# Substitutions in a minibinder against a Gemmatimonadales nuclear transport factor 2 family protein

Target sequence: MKQRFPLRALNRPMLCALVACSGSGESGRRAFPPARPPDLPDMERTELAASFVGHYLGALERLLHDSVIVQPPKPDSARQGPAAIRYLTDLATHTEATESRLQPSVMTPEGPFVFEQGMWELKIGDRPRLGRYTLRWRQTPNGWKVVLWSWSTFN

Starting binder: DLEKLIKKLEKIVEKYGKVNKYHANQIDDKVSLLIFFTSKKGKPLVVPLKIDLDDDDEDDVIKRFKKKLFKILEEDDNN

Predicted complex (target, then binder):
């Protein structure tokens, strides 16, 4: 019987203490200049793209907003909510990509949203395929979520 | 075993950036591995690797991983 116990190096919920101590109330000096730019969904984009490789479908479930709109290229129709999530999950499952990257060229923050456009590269077999994409991200209490994903035909 | 191999791969990545996480999906003896890291330029990147636990030799897996990692790093350096 072998029991190896690592330890109790728990995470560190120290963020709460920090916020509470700063407590300048909620009236907020949000009009102050930020010491650093707001976070962007850069790691989330990497995870979202990677969902098309290796059946990393949990990323889709975590990153897609419940009301997400998915717009594949015509003649396919847009889908919303659970149907859109199911469509993307099926697509990721049936796409046998070995590489998948979303490479933004434009990112426009706007309130709790970030609009992003760029090129989506999928490598299937030995062939890279490229398509244009648009993502709209929304900041939520549970992190960044995708509320819109649209893409063109891959060439 | 797989966990020890993944830790070896993460140590290799740590020479070139900060490892964020990994994801492994195993069906039978085949594993699809993703290692996520942040490069020294601050860009989030991922190295995908397929491993056959029955057929692959560990040293060959590490060599394949390094080739993919260095290709990804080279593309990151190209702007």
């Amino acid at each position: 019987m072998k029991q190896r116990f690592p330890l109790r190096a728990l995470n560190r919920p120290m963020l709460c203490a920090l916020v509470a101590c700063s407590g300048s109330g909620e009236s907020g000096r949000r009009a102050f200049p930020p010491a650093r730019p707001p976070d962007l969904p850069d790691m989330e984009r990497t995870e979202l793209a990677a969902s098309f490789v290796g059946h990393y479908l949990g990323a889709l479930e975590r990153l897609l907003h419940d009301s997400v709109i998915v717009q594949p290229p015509k003649p396919d129709s847009a889908r919303q909510g659970p149907a859109a999530i199911r469509y993307l999950t099926d697509l990721a499952t049936h796409t046998e990509a070995t590489e998948s990257r979303l490479q933004p060229s434009v990112m426009t923050p706007e309130g709790p949203f970030v609009f992003e456009q760029g090129m989506w590269e999928l490598k299937i077999g030995d062939r890279p395929r490229l398509g244009r994409y648009t993502l709209r991200w929304r900041q939520t209490p549970n992190g960044w979520k995708v509320v819109l994903w649209s893409w063109s035909t891959f060439n | 075993d797989l966990e020890k191999l993944i830790k070896k791969l993460e140590k290799i990545v740590e020479k070139y950036g900060k490892v964020n996480k990994y994801h492994a999906n195993q069906i039978d003896d085949k594993v699809s591995l993703l290692i996520f890291f942040t490069s020294k330029k601050g860009k989030p990147l991922v190295v995908p690797l397929k491993i056959d636990l029955d057929d692959d030799d560990e040293d060959d897996v590490i060599k394949r991983f390094k080739k993919k990692l260095f290709k990804i790093l080279e593309e990151d350096d190209n702007n």

All structures and binding effects here are model predictions, and experiments might show otherwise.

## Mutant 1: Lys21Gln + Phe36Thr

Binder Lys21, on strand 1, forms a salt bridge with target Glu47 and a hydrogen bond with Tyr56, close to the like-charged Arg62. Binder Phe36, on strand 2, rests against target Thr46, Glu47, Ala50 and Tyr56. In this mutant, the predicted interaction is greatly weakened. No reliable pose emerges, and losing either the charge or the ring could be responsible.

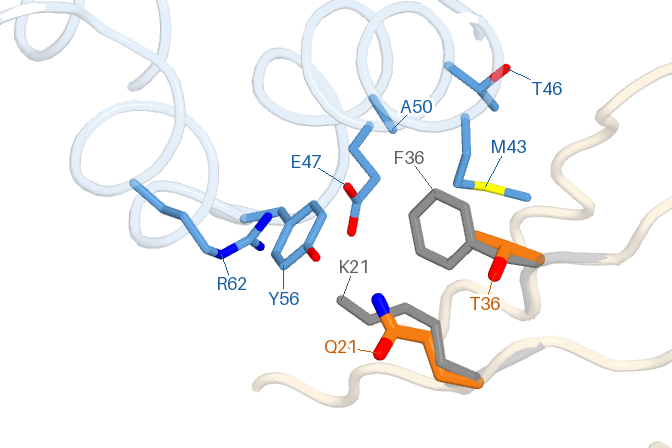
Lys21Gln + Phe36Thr overlaid on the parent pose near target Glu47 and Tyr56, with old side chains gray, new ones orange and target residues blue. Dashes in these pictures mark polar contacts in a single prediction; the text goes by what most predictions agree on, which may be fewer bonds.

## Mutant 2: Pro44Leu

Binder Pro44, on strand 3, contacts target Asp42 and Met43, and its backbone hydrogen-bonds to Thr46. With leucine, the modelled hold is far looser. The binder cannot be placed with confidence, perhaps because proline's compact, rigid ring shapes the backbone against this target helix.

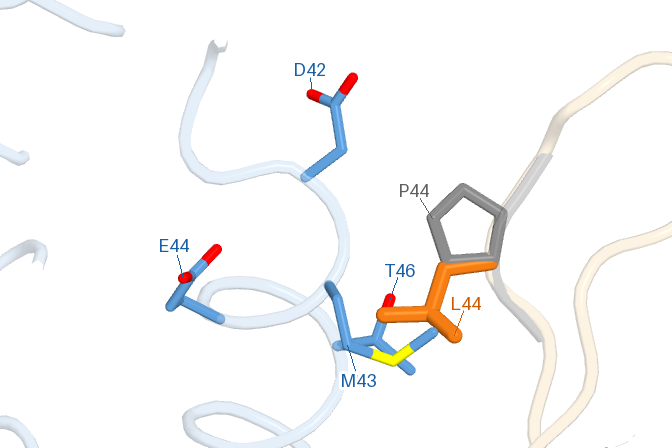
Pro44Leu overlaid on the parent pose beside target Asp42, Met43 and Thr46.

## Mutant 3: Phe36Tyr

Binder Phe36 lies between the target's Thr46–Ala50 helical stretch and Tyr56. Against the parent sequence, the tyrosine mutant is predicted to bind much more weakly. Its position is uncertain, suggesting that the site cannot accommodate an added hydroxyl.

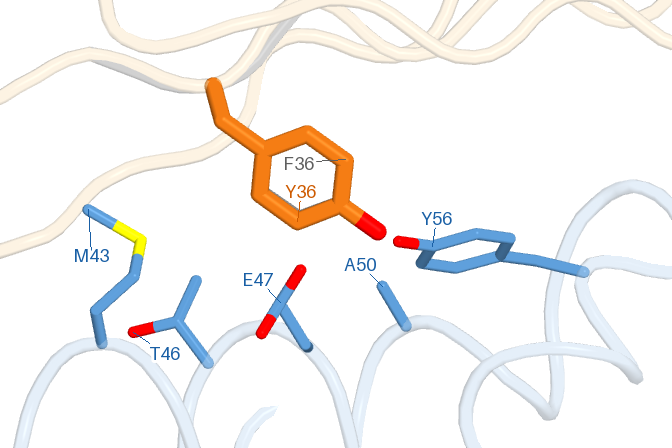
Phe36Tyr overlaid on the parent pose among target Thr46, Glu47, Ala50 and Tyr56.

## Mutant 4: Phe36Leu

Here the binder ring contacting target Thr46, Glu47, Ala50 and Tyr56 gives way to an aliphatic side chain. With leucine present, the hold is expected to loosen sharply. No dependable complex results, so hydrophobicity alone seems insufficient without phenylalanine's size and flat shape.

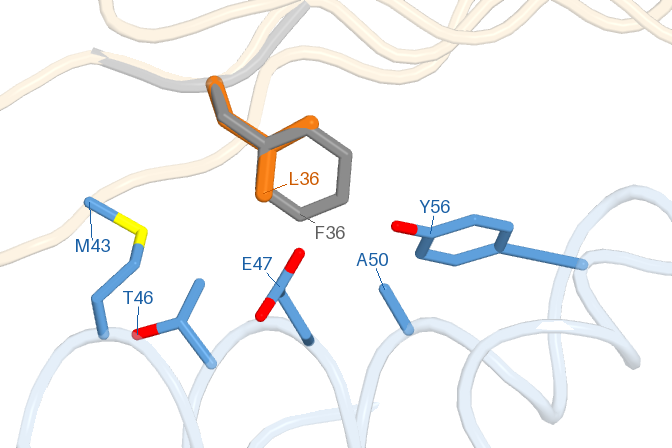
Phe36Leu overlaid on the parent pose near target Ala50 and Tyr56.

## Mutant 5: Asn20Ile

Binder Asn20, on strand 1, leans against target Met43. In the model, Asn20Ile favors complex formation. Isoleucine keeps the contact as the pose shifts, and its nonpolar, strand-favoring side chain probably suits methionine better than an amide does. This mutant becomes the parent sequence.

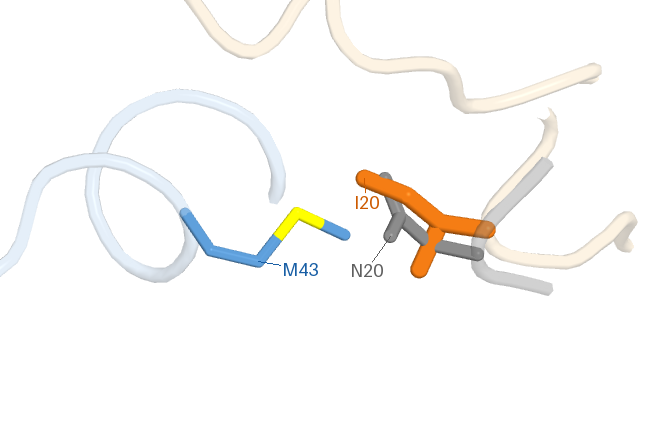
Asn20Ile beside target Met43.

## Mutant 6: His23Tyr

Binder His23, on strand 1, sits against target Tyr56. His23Tyr yields a binder predicted to grip far less firmly than the parent sequence. No trustworthy pose is found; the larger ring may fit poorly in this parent's arrangement.

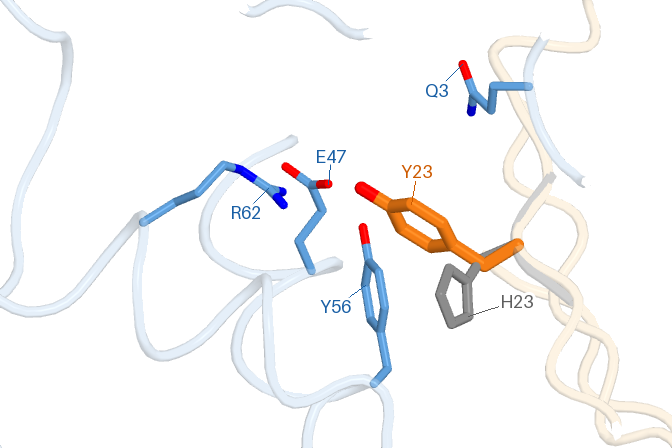
His23Tyr overlaid on the parent pose near target Glu47, Tyr56 and Arg62.

## Mutant 7: Pro48Thr

Binder Pro48, on strand 3, only grazes target Val53, Thr98 and Glu99. In the Pro48Thr mutant, the computed interaction is greatly strengthened. Threonine packs against Val53 and hydrogen-bonds to the Thr98 backbone, plausibly because it offers both a methyl and a hydroxyl group.

The pose also shifts: binder His23 gains a hydrogen bond to the target Gly54 backbone, binder Asn25 meets Gly54 and His55, and binder Ser32 leaves Gly54. The substitution is carried forward.

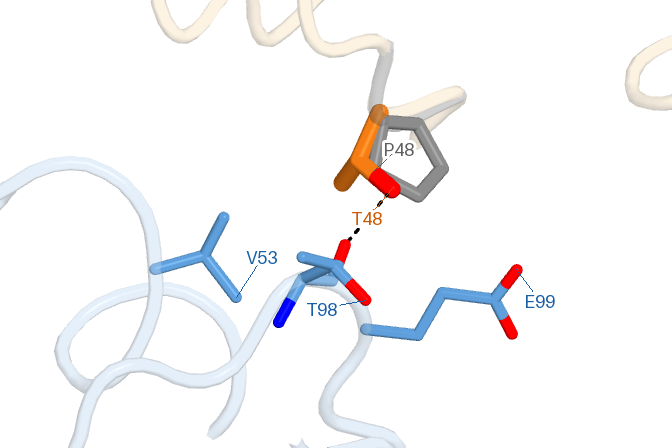
Pro48Thr near target Val53, Thr98 and Glu99, with the old binder overlaid on the new pose.

## Mutant 8: Glu14Ala

Binder Glu14, in helix 1, has no persistent target contact. With alanine, the predicted hold is neither appreciably tighter nor looser. The pose shifts, but alanine also stays clear of the target, which likely explains the indifference. Glu14 is retained.

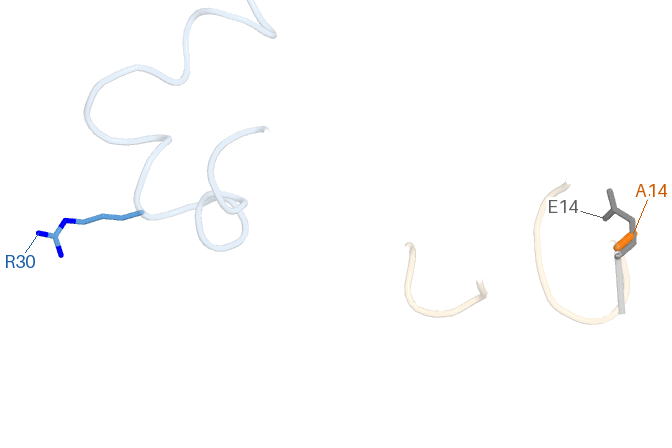
Glu14Ala with target Arg30.

## Mutant 9: Lys68Val

Binder Lys68, in helix 2, lies against target Glu99 and forms a salt bridge with it. Compared with the parent sequence, the mutant is predicted to bind more weakly. The pose moves and valine makes no lasting contact, presumably lacking both the reach and the charge to engage Glu99.

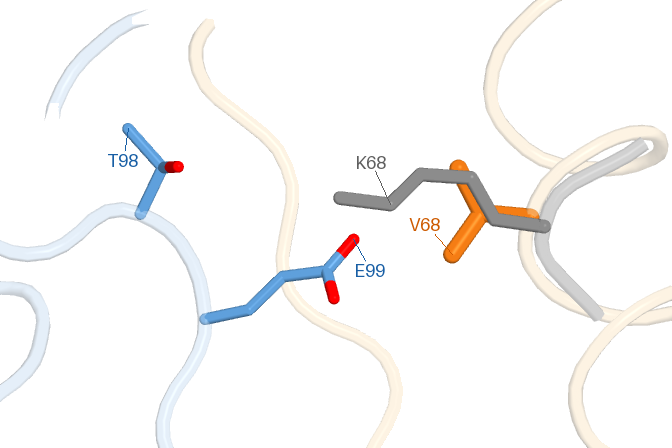
Lys68Val near target Thr98 and Glu99.

## Mutant 10: Lys50Gln + Asp57Ser

Binder Lys50, on strand 3, brushes target Thr98, while binder Asp57, in a loop, skims target Gln3 and Phe5. With both substitutions present, the hold is expected to tighten. In a shifted pose, Gln50 settles against Thr98 and Ser57 against target Arg4. Neutral polar side chains may nestle more easily here, although neither can be credited separately. Both enter the parent sequence.

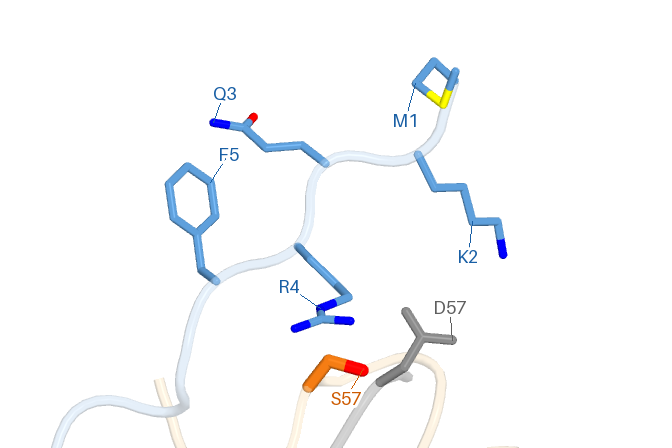
Asp57Ser beside target residues Met1 to Phe5.

## Mutant 11: His23Tyr

In the current parent sequence, binder His23 contacts target Tyr56 and hydrogen-bonds to the Gly54 backbone. This time, His23Tyr is predicted to leave complex formation essentially unaffected. As the pose adjusts, tyrosine bonds to the backbones of target Gly54 and His55 and packs against His55 and Tyr56, while binder Asn25 also bonds to the Gly54 backbone.

The contrast with mutant 6 suggests that the intervening substitutions make the larger ring tolerable. The added contacts bring no evident gain, and histidine stays.

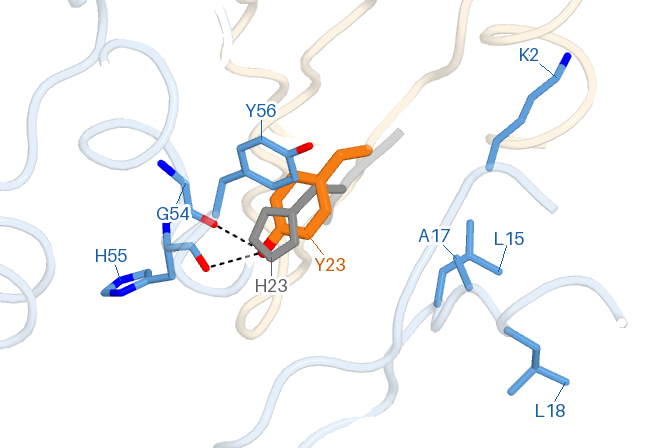
His23Tyr near target Gly54, His55 and Tyr56.

## Mutant 12: Leu5Val

Binder Leu5, in helix 1, touches target Leu7. Leu5Val yields a binder modelled to grip about as firmly as the parent sequence. The shorter valine loses the contact, which therefore seems dispensable. The substitution is not adopted.

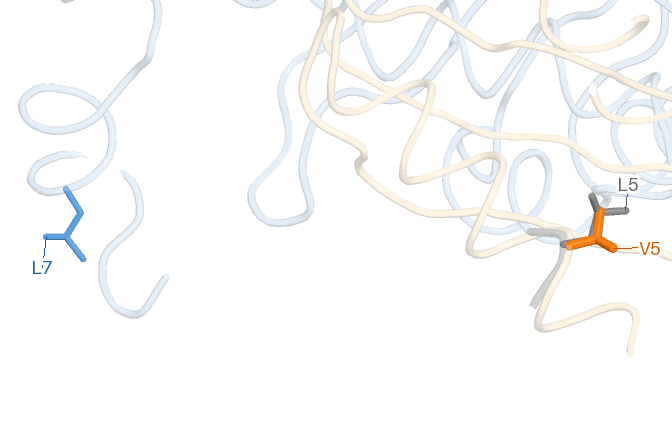
Leu5Val near target Leu7.

## Mutant 13: Ala24Leu

Binder Ala24, on strand 1, makes only glancing contact with target Cys16 and Ala17. In the Ala24Leu mutant, the predicted interaction is roughly preserved. The pose shifts and leucine finds no steady partner, so its bulk apparently adds nothing. Alanine remains.

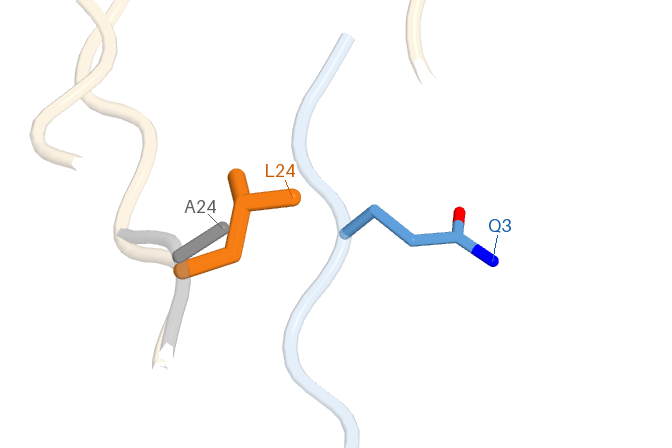
Ala24Leu with target Gln3, the old binder overlaid on the new pose.

## Mutant 14: Tyr22Arg + Phe36Pro

Binder Tyr22, on strand 1, contacts target Ala20, and binder Phe36 now touches target Met43 as well as Thr46, Glu47, Ala50 and Tyr56. With both replaced, the computed hold is far looser. No credible pose appears. Losing Phe36 could suffice, given mutants 3 and 4, and proline may distort the strand, but the effect of Tyr22Arg is unresolved.

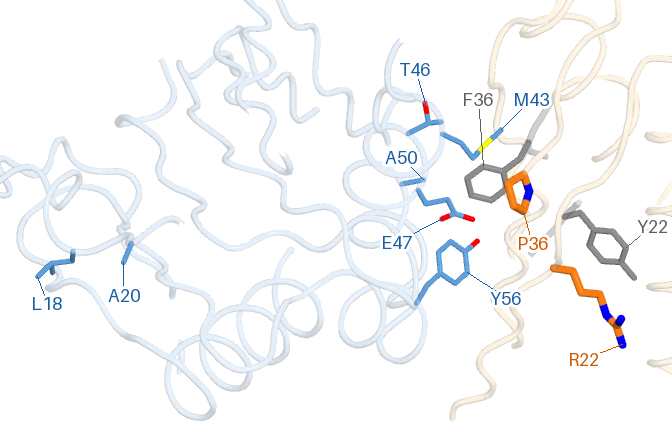
Tyr22Arg + Phe36Pro near target Ala20, Met43, Ala50 and Tyr56.

## Mutant 15: Phe36Asn

Binder Phe36 spans the target surface from Met43 to Tyr56. Relative to the parent sequence, the asparagine mutant is predicted to bind much more weakly. The binder adopts a different pose, in which Asn36 scarcely reaches target Gly54. A small polar amide probably cannot replace the ring's broad nonpolar packing.

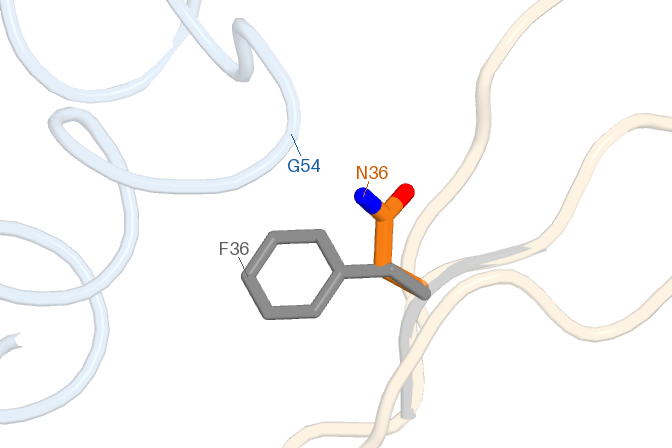
Phe36Asn near target Gly54, with the old binder overlaid on the new pose.

## Mutant 16: Pro44Ile

Binder Pro44 still contacts target Asp42 and Met43, with a backbone hydrogen bond to Thr46. With isoleucine present, the hold is expected to loosen. Ile44 packs against these same residues, but the hydrogen bond disappears. In the shifted pose, binder Asn25 replaces His23 in bonding to the target Gly54 backbone. As with leucine, proline's geometry seems more valuable than added hydrophobic bulk.

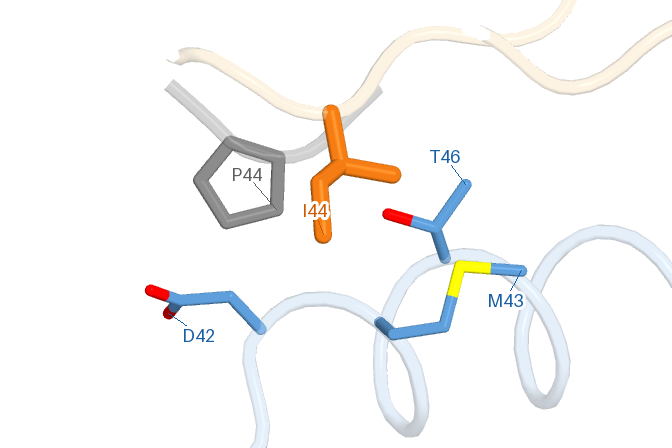
Pro44Ile beside target Asp42, Met43 and Thr46.

## Mutant 17: Gln50Ile + Ser57Pro

Binder Gln50 rests on target Thr98, and binder Ser57 on target Arg4. In the model, this pair of substitutions disfavors complex formation. Neither new residue keeps a stable contact, which may explain the loss, though their effects cannot be separated. The pose shifts too: binder Ile27 reaches target Gly54 and His55, while binder Asn25 stops packing on Gly54 and takes over the hydrogen bond to its backbone from His23.

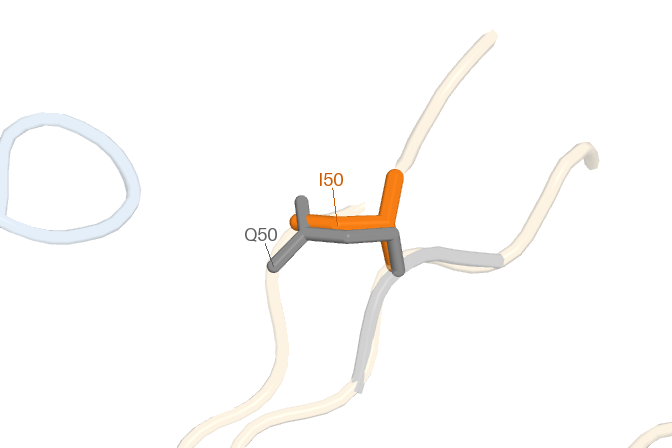
Gln50Ile with the old binder overlaid on the new pose and no target residue close enough to draw.

## Final design and target preferences

The best design is mutant 10, carrying Asn20Ile + Pro48Thr + Lys50Gln + Asp57Ser. It has a confidently modelled interface and is predicted to bind far better than the starting binder.

Final sequence: DLEKLIKKLEKIVEKYGKVIKYHANQIDDKVSLLIFFTSKKGKPLVVTLQIDLDDDSEDDVIKRFKKKLFKILEEDDNN

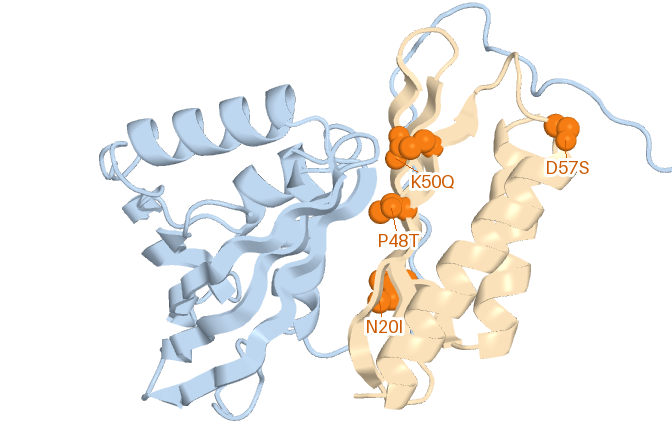
The final complex, with the target pale blue, the binder pale orange and side chains that differ from the start as orange spheres.

The predictions favor a binder whose strands cover the target's Asp42–Ala50 helix and Val53–Tyr56 loop. On the binder, they call for phenylalanine at 36, proline at 44, a nonpolar isoleucine at 20 against target Met43, and threonine at 48 to engage target Val53 and the Thr98 backbone. Binder position 68 favors lysine opposite target Glu99, and the polar Gln50 and Ser57 are favored as a pair. The final model also retains salt bridges from binder Lys21 to target Glu47 and from binder Glu75 to target Arg101, neither tested alone.

The substitutions tried at binder positions 5, 14 and 24 make little predicted difference, and tyrosine at 23 is tolerated only in the later background. The predictions argue against replacing Phe36, even with tyrosine or leucine, putting branched aliphatic residues at 44, exchanging Lys68 for valine, or combining Ile50 with Pro57.